# A nanobody against a bacterial CENP-V/GFA domain-containing protein

A phenylalanine on one of the target's strands presents its ring to side chains from both CDR1 and CDR2 of the nanobody. The target is a bacterial CENP-V/GFA domain-containing protein, possibly a single domain of it. All structures and binding effects described here are computed predictions, not laboratory measurements.

Target sequence: MRTGKIIDIHCRCGYKLFRYFKAGKGRLLKCLISRLTDDFVGLTGAETFSRPMCPQCGKELGIIMMIHGEPALKLNQGTIESIRL

Starting nanobody: EVQLVESGGGLVQPGGSLTLSCAASGFTGRVLMTAWYRQAPGKKRELVAGITREGETVYMDSVKGRFTISRDNAKNSVYLQMNSLRAEDTAVYYCARKEYSGGRIPRVLVSWGQGTLVTVSS

A model of the two together, with the target as the first chain:
């Protein structure tokens, strides 16, 4: 059984976007929507191909796409900063 | 239309143990993740523990080593074993279940239970 970690994902403007259950150790490029443990943007239930924006600064966070049969946010690395807890 | 029923809460002394249960009925879609959250009076709701479809687990640091999340797929249930309880564990505990909604525009759906109160007090 593998134990993952909870990480915080922030917009570079400082807004806390969501917390994420990260199972692997590599760079975070895409977030499975089902693994958001806290969602301050409204990503849960978002439609595929939508482009959610930061509620504070309005910059694009990424695009919702299908990964292994479930929705995921492909992160815009220029807007996103991860913070470990 | 899935229905989640939490049970197992109650009054317990510090150092005691409780087992919380989250039983699902109704909708039987593809489960992606189940998690326990808690909310103490005057505080924000916080994650306690989670388990993915693949059986991967996560715990907040404050409960690691004391709490264990587990799953019984045959009973469509998820459990939280809470040992070595402390006063700061006092809260209403909620389960949340995330399911895949198939179809033309797939999305993740989240269902919440009504909550079960855990009080840890002398």
């Amino acid at each position: 059984m593998r134990t993952g970690k909870i990480i915080d994902i922030h917009c570079r403007c400082g807004y806390k976007l969501f917390r994420y259950f990260k199972a692997g150790k590599g760079r975070l490029l895409k977030c499975l929507i089902s693994r958001l443990t806290d969602d301050f943007v409204g990503l849960t239930g978002a439609e595929t191909f939508s482009r959610p924006m930061c509620p504070q600064c309005g910059k694009e966070l990424g695009i919702i796409m299908m990964i292994h049969g479930e929705p995921a946010l492909k992160l815009n690395q220029g807007t996103i900063e991860s913070i470990r807890l | 239309e899935v229905q989640l029923v939490e049970s197992g809460g109650g009054l317990v002394q510090p150092g005691g143990s409780l087992t919380l249960s989250c039983a699902a009925s109704g909708f039987t879609g593809r489960v992606l993740m189940t998690a326990w959250y808690r909310q103490a009076p005057g505080k924000k709701r916080e994650l306690v523990a989670g388990i993915t479809r693949e059986g991967e687990t996560v715990y907040m640091d404050s409960v690691k080593g004391r709490f264990t999340i587990s799953r019984d797929n045959a009973k469509n249930s998820v459990y939280l074993q809470m040992n070595s309880l402390r006063a700061e564990d006092t809260a209403v505990y909620y389960c949340a279940r995330k399911e895949y909604s198939g179809g033309r525009i797939p999305r993740v759906l989240v269902s919440w239970g009504q909550g079960t109160l855990v009080t840890v007090s002398s």

That phenylalanine is target Phe21. Beside it, CDR2 pairs with the target's N-terminal backbone, while CDR3 covers target Ile33, Ser34 and Pro71 and follows the loop around target Gly45. Residues not marked as the target's belong to the binder. Each round applies its swaps to the parent sequence, the best design up to that point.

## The CDR3 patch and the target's N-terminus

Round 1 tests Val108Tyr. The valine sits against target Ile33, Ser34 and Pro71 and shares a backbone hydrogen bond with target Gly45. Carrying this swap, the binder is predicted to bind less readily. No reliable pose emerges, so it is only an inference that the ring is too bulky for this spot.

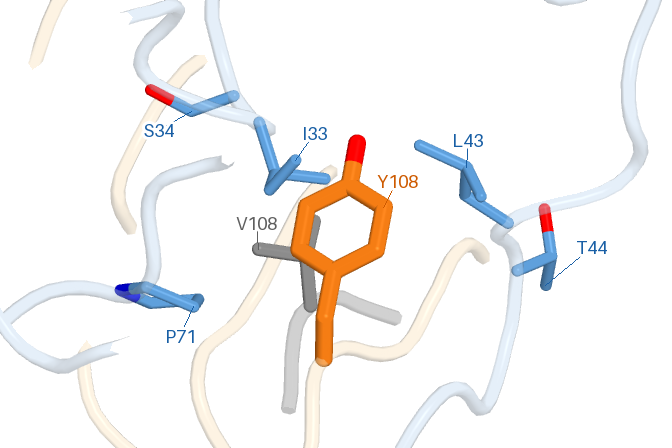
Val108Tyr beside target Ile33, Ser34 and Pro71, with the old side chain gray, the new one orange and target residues blue. In every panel, a dashed line is a polar contact in that particular model; the text goes by what most predictions agree on, which may be fewer bonds.

Round 2 combines Val58Asn/Val108Ala. Val58 rests on target Lys5, Ile6 and Phe21, and Val108 on the patch around target Ile33. With both applied, predicted binding is greatly reduced. The binder cannot be placed with confidence. Losing nonpolar contact at separate sites is a plausible cause, though neither swap can be singled out.

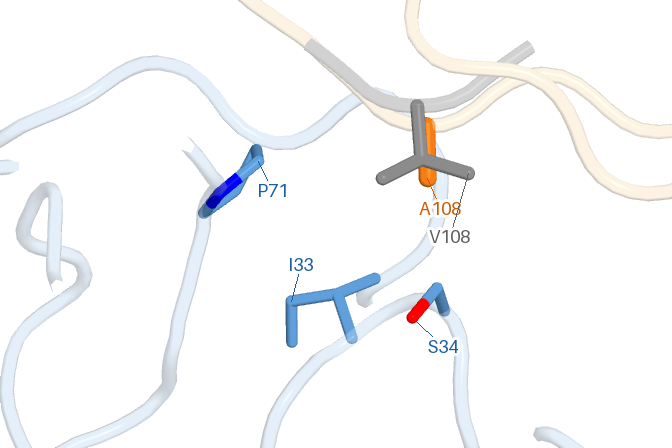
Val108Ala beside target Ile33, Ser34 and Pro71.

Round 3 tests Arg53Asn/Thr57Val. Arg53 only grazes target Glu70, while Thr57 touches target Met1 and pairs with the backbone of target Arg2 and Gly4. What the pair produces is tighter predicted binding, and it becomes the parent sequence. Asn53 has no stable contact, Val57 keeps the threonine's contacts, and Glu56 now leans on target Arg2. Removing a positive charge from a loop facing target arginines may help, as may valine's preference for an extended backbone.

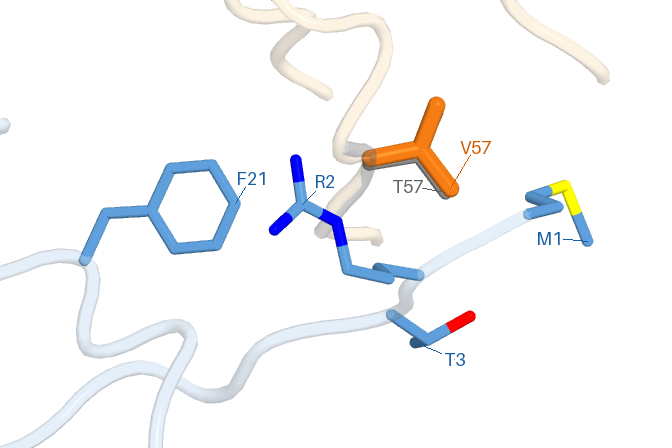
Thr57Val beside target Met1, Arg2, Thr3 and Phe21.

Round 4 makes Val57Ala/Val108Glu, changing the valine along the target's N-terminus and the one against target Ile33 and Pro71. The binder is now expected to bind far less readily. There is no dependable pose to inspect, but a carboxylate would probably be costly to bury on the largely nonpolar CDR3 patch. The alanine's share is unknown.

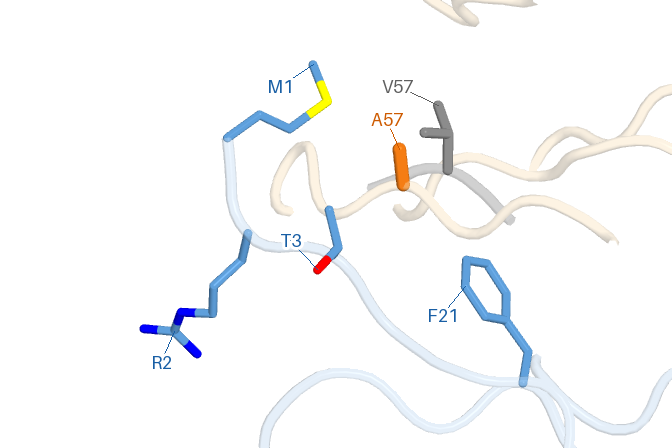
Val57Ala beside target Met1, Arg2, Thr3 and Phe21.

Round 5 tests Gly55Asp, at a glycine that just brushes target Arg2. With this swap applied, predicted binding is enhanced, and Asp55 joins the parent sequence. The aspartate lies against target Met1, while Glu54 loses its salt bridge to target Arg35. Added contact and a negative charge near the target's basic N-terminus may outweigh that loss.

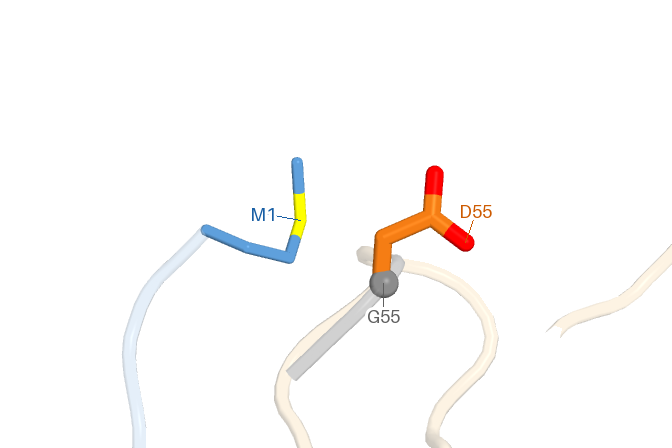
Gly55Asp beside target Met1.

## CDR1 and the CDR3 backbone

Round 6 combines Leu32Ser/Pro106Val. Leu32 touches target Ser34 and Glu70; Pro106 meets target Met66 and hydrogen-bonds through its backbone to target Thr48. The result is weaker predicted binding. Ser32 hydrogen-bonds to target Ser34, and Val106 moves onto target Ile33 and Pro71, pairing with the backbone of target Gly45 and Ala46. Despite other new CDR3 contacts, framework Tyr37 and Leu47 lose contacts with target Thr37, suggesting that the loop shifts at the framework's expense.

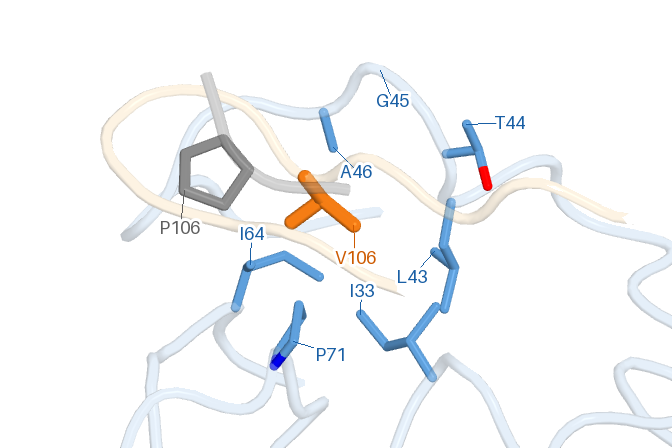
Pro106Val near target Ile33, Gly45, Ala46 and Pro71, with the old binder laid onto the new pose.

Round 7 tests Pro106Val/Val108Leu, replacing the proline on target Met66 and the valine on target Ile33, Ser34 and Pro71. This binder is modelled as binding less readily. Val106 again takes up target Pro71 and the backbone bond to target Gly45, both of which Leu108 gives up. Tyr37 again loses its hydrogen bond to target Thr37. The recurring shift suggests that proline keeps CDR3 in register, though its swap is never tested alone.

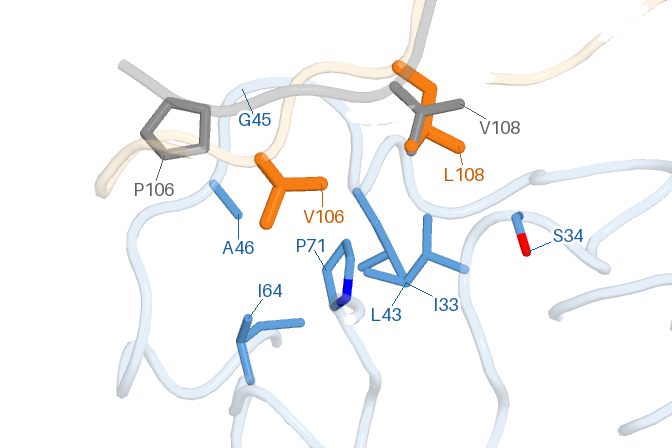
Pro106Val/Val108Leu near target Ile33, Ser34, Gly45 and Pro71, with the old binder laid onto the new pose.

Round 8 makes Met33Phe/Val108Pro. Met33 lies against target Phe21 and Arg35, and Val108 holds its patch and the backbone of target Gly45. With these applied, predicted binding falls sharply. Phe33 touches target Phe21 and Thr37, Pro108 retains only target Pro71, and Lys98, Ile105 and Pro106 all lose contacts. Proline lacks an amide hydrogen and restricts the backbone, which could unsettle CDR3; the larger Phe33 may also contribute.

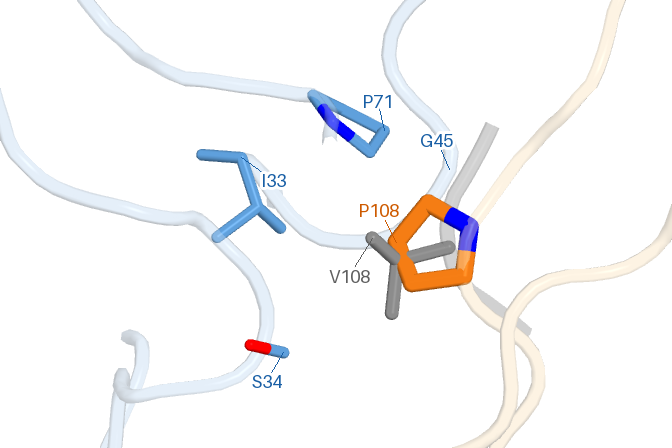
Val108Pro beside target Ile33, Ser34, Gly45 and Pro71.

## Target Phe21, Arg35 and the flanking loops

Round 9 tests Thr52Phe, at a threonine resting on target Phe21. What it produces is weaker computed binding. Phe52 reaches both target Phe21 and Arg35, but Met33 loses those same partners and Leu47 leaves target Ile6. The ring appears to crowd out its neighbours, and new hydrogen bonds from Lys98 and Pro106 do not seem to compensate.

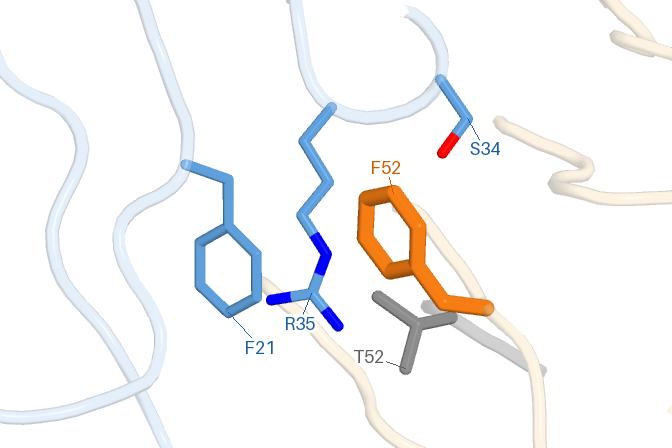
Thr52Phe beside target Phe21, Ser34 and Arg35.

Round 10 combines Glu56Asp/Tyr100Leu. Glu56 forms salt bridges with target Arg2 and Arg35 and touches target Phe21 and Ala23; Tyr100 covers target Met66 and Pro71. The binder is now predicted to bind more readily, and both swaps enter the parent sequence. Asp56 keeps target Ala23 and concentrates on target Arg2, adding a hydrogen bond to its backbone alongside the salt bridge. Leu100 touches only target Pro71. The shorter acid may fit the N-terminus more precisely, but the credit cannot be divided.

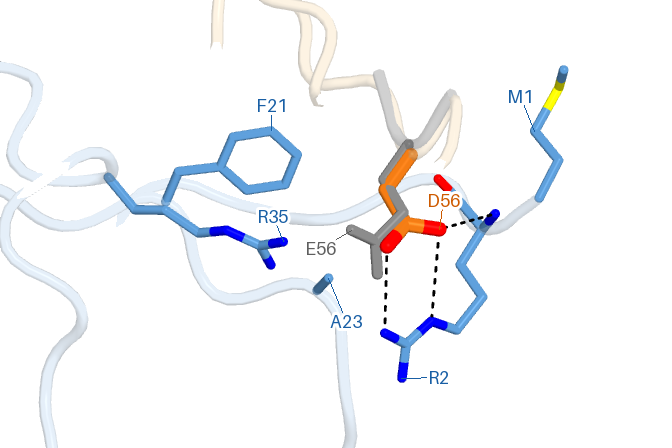
Glu56Asp among target Arg2, Phe21, Ala23 and Arg35.

Round 11 makes Gly50Leu/Arg107Ser. Gly50 scarcely reaches target Phe21, while Arg107 hydrogen-bonds to the backbone of target Gly45 and forms a salt bridge with target Glu47. With the pair applied, modelled binding is much reduced. Leu50 presses on target Phe21, Met33 loses target Phe21 and Arg35, and Ser107 merely skims target Pro71. Crowding at the ring and the lost salt bridge are both likely costs.

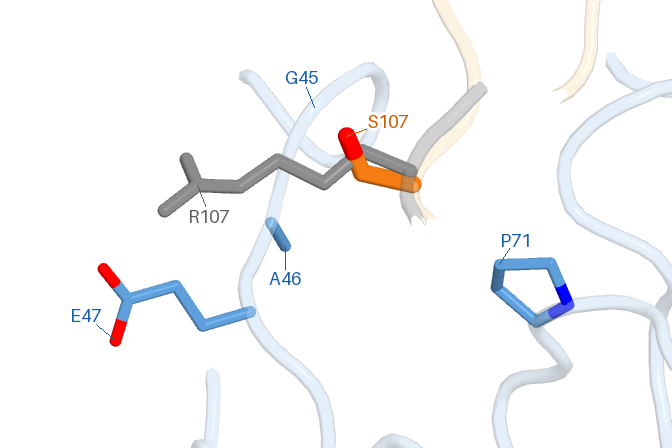
Arg107Ser near target Gly45, Ala46, Glu47 and Pro71.

Round 12 tests Asn53Ser, at a residue with no lasting target contact. Predicted binding comes out essentially unaltered, and the parent sequence keeps Asn53. The serine finds no steady partner either, although Thr52 loses touch with target Arg35. Either small polar side chain seems acceptable here.

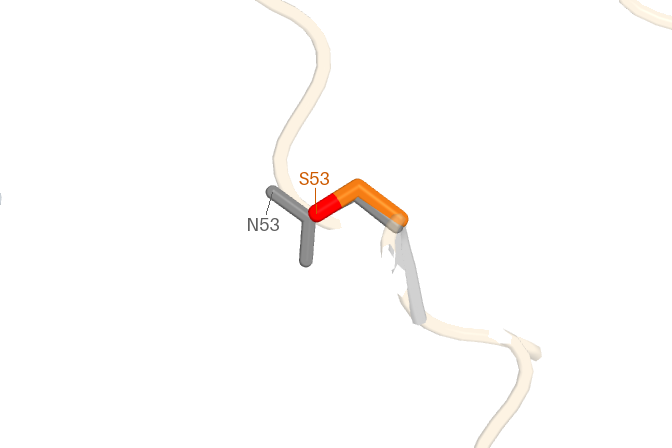
Asn53Ser, with no target residue close enough to be drawn.

Round 13 combines Leu32Ile/Leu100Gln. Leu32 touches target Ser34 and Glu70, and Leu100 touches target Pro71. The resulting binder is expected to bind far less readily. Ile32 keeps only target Ser34, and Gln100 trades its nonpolar contact for a hydrogen bond to the backbone of target Gly69. Target Arg35 leaves Met33 and Thr52 and pairs with Asp56. Branching closer to the backbone at position 32 may disturb CDR1, though the glutamine could share the blame.

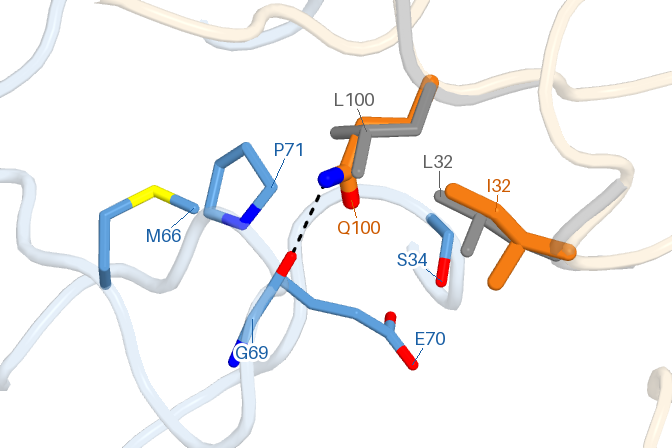
Leu32Ile/Leu100Gln near target Ser34, Gly69, Glu70 and Pro71.

## The CDR2 strand and the rim at target Glu70

Round 14 tests Thr52Pro/Val58Asn. Thr52 contacts target Phe21 and Arg35, and Val58 lies across target Gly4, Lys5, Ile6 and Phe21. With these applied, predicted binding is greatly reduced. Pro52 only grazes target Arg35, Asn58 makes glancing contact with the target's N-terminus, and Asp56 loses its hold on target Arg2. CDR2 probably slips, through backbone strain from proline, loss of the nonpolar valine, or both.

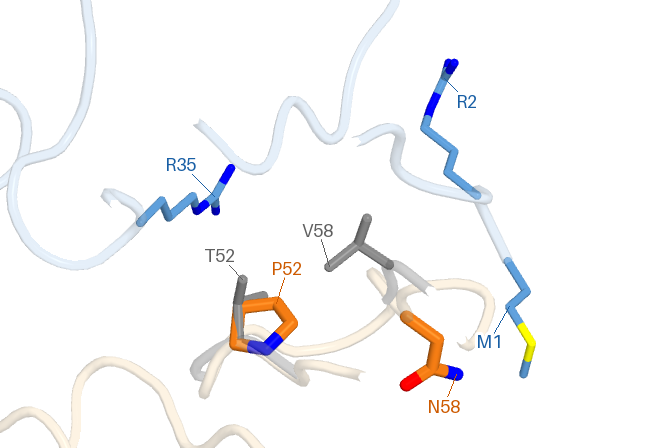
Thr52Pro/Val58Asn near target Met1, Arg2 and Arg35, with the old binder laid onto the new pose.

Round 15 makes Val57Ser. The valine touches target Thr3, and its backbone pairs with target Arg2 and Gly4. What the swap produces is about the same predicted binding, so Val57 stays. Ser57 drops the contact with target Thr3 but preserves the pairing. This position seems to work mainly through its backbone, which hints, without proof, that removing Arg53 matters in round 3.

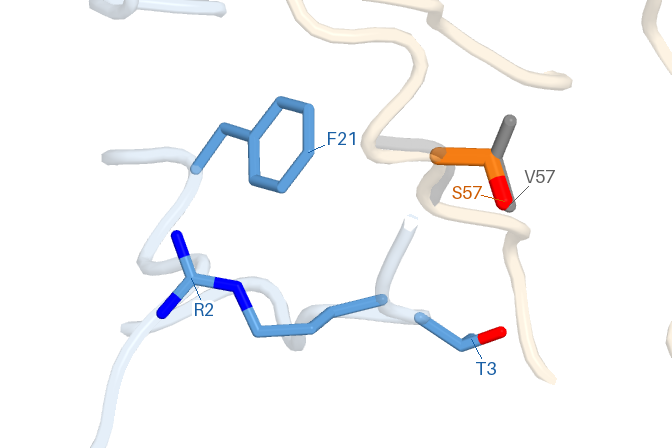
Val57Ser beside target Arg2, Thr3 and Phe21.

Round 16 combines Arg30Leu/Leu100Arg. Arg30 lightly brushes target His68, Gly69 and Glu70, while Leu100 rests on target Pro71. The binder is predicted to bind about as before, and the parent sequence stands. Leu30 has no stable contact, Arg100 hydrogen-bonds to the backbone of target Gly69, and Ile105 and Pro106 gain target Thr48. Position 100 apparently can accept a polar residue, which casts more suspicion on Ile32 in round 13.

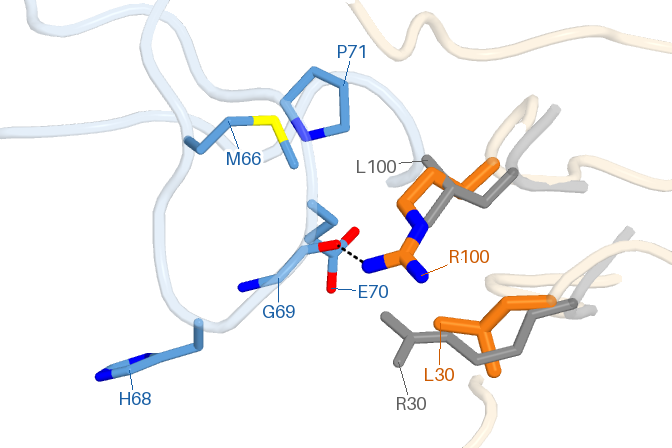
Arg30Leu/Leu100Arg near target His68, Gly69, Glu70 and Pro71.

Round 17 tests Val58Glu/Arg107Asn. Val58 sits among target Gly4, Lys5, Ile6 and Phe21, and Arg107 engages target Gly45 and Glu47. With both in place, computed binding drops steeply. Glu58 keeps the valine's neighbours, Asn107 touches target Gly45 without the hydrogen bond or salt bridge, and Asp56 loses its bond to the backbone of target Arg2. Charge against a nonpolar surface and the loss of arginine's polar contacts could each be responsible.

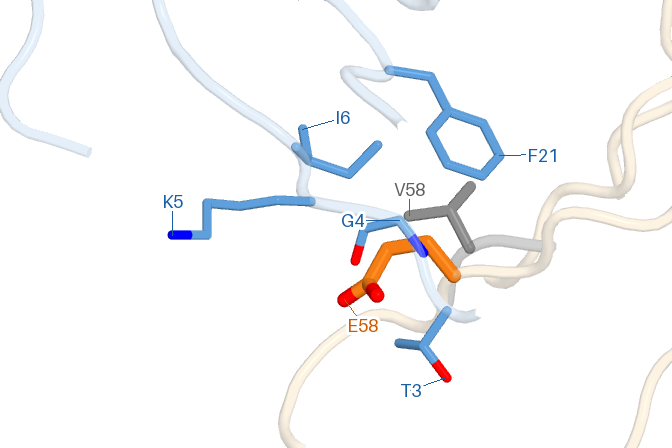
Val58Glu among target Gly4, Lys5, Ile6 and Phe21.

Round 18 makes Leu32Asp/Asp56Asn. Leu32 lies against target Ser34 and Glu70, and Asp56 holds target Arg2. The outcome is far weaker predicted binding. Asp32 hydrogen-bonds to target Ser34 but brings its charge close to target Glu70, and Lys98 loses its bond to target Ser34. Asn56 releases target Arg2 and rests on target Phe21 and Ala23. Repulsion and the missing ion pair plausibly outweigh a new salt bridge from Arg30 to target Glu70.

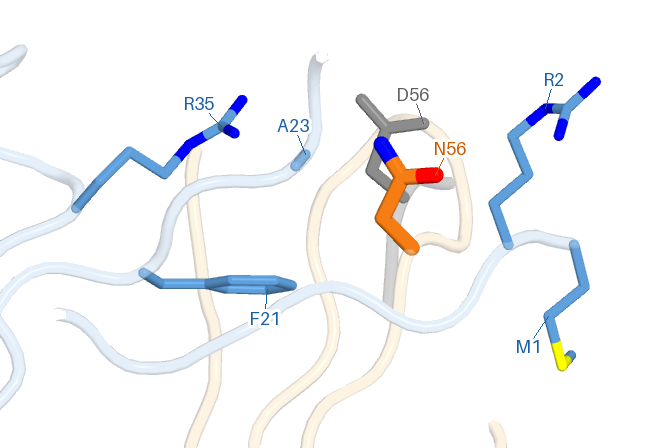
Asp56Asn among target Arg2, Phe21, Ala23 and Arg35.

Round 19 combines Gly50Lys/Val57Leu. Gly50 sits just within reach of target Phe21, and Val57 runs along target Arg2, Thr3 and Gly4. This binder is expected to bind far less readily. No trustworthy pose is available to explain why. As in round 11, a large side chain at position 50 may lack room, though neither round isolates it.

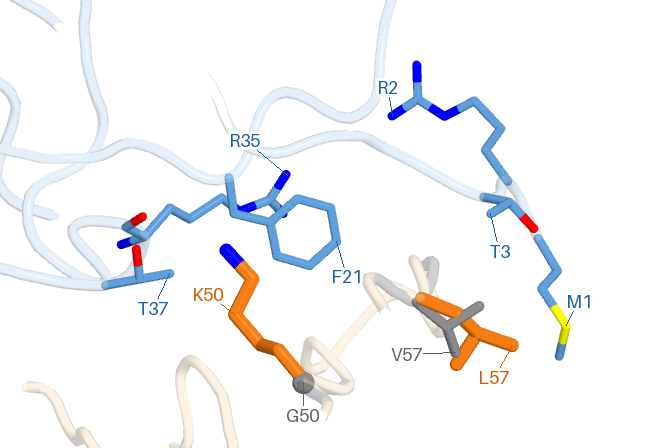
Gly50Lys/Val57Leu near target Arg2, Thr3, Phe21 and Thr37, with the variant laid onto the earlier design's pose.

## The whole interface

The best design is the parent sequence from round 10, carrying Arg53Asn/Gly55Asp/Glu56Asp/Thr57Val/Tyr100Leu. It ranks far above the start in predicted binding, and its modelled interface is moderately confident.

Final nanobody: EVQLVESGGGLVQPGGSLTLSCAASGFTGRVLMTAWYRQAPGKKRELVAGITNEDDVVYMDSVKGRFTISRDNAKNSVYLQMNSLRAEDTAVYYCARKELSGGRIPRVLVSWGQGTLVTVSS

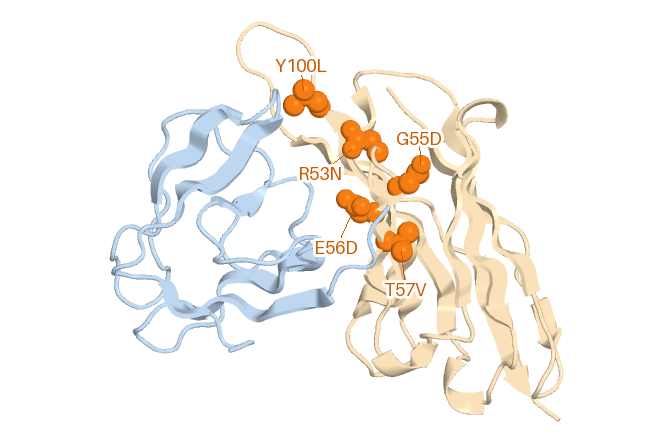
The whole final complex, with the target pale blue, the binder pale orange and side chains that differ from the start as orange spheres.

The predictions favor an acidic CDR2 along the target's N-terminus, with Asp55, Asp56 paired to target Arg2, and backbone pairing at position 57, where valine or serine serves. Around target Phe21 they favor the compact Val58 and Thr52, the flexible Met33, and glycine at position 50, with framework Tyr37 and Leu47 staying on target Thr37.

Across the rest of the site they favor Val108 on target Ile33 and Pro71, proline at position 106, Arg107 opposite target Glu47, and Leu32 beside target Ser34 and Glu70. Lys98 bonds to the target backbone but is never varied. Positions 30, 53 and 100 appear to offer some freedom.

Much of the evidence comes from paired swaps, so most single-position preferences remain inferences. The predictions argue most directly against aromatic bulk at positions 52 and 108. They also disfavor large residues at 50, polar or charged residues at 58, acids at 32 or 108, and removing the charges at 56 and 107.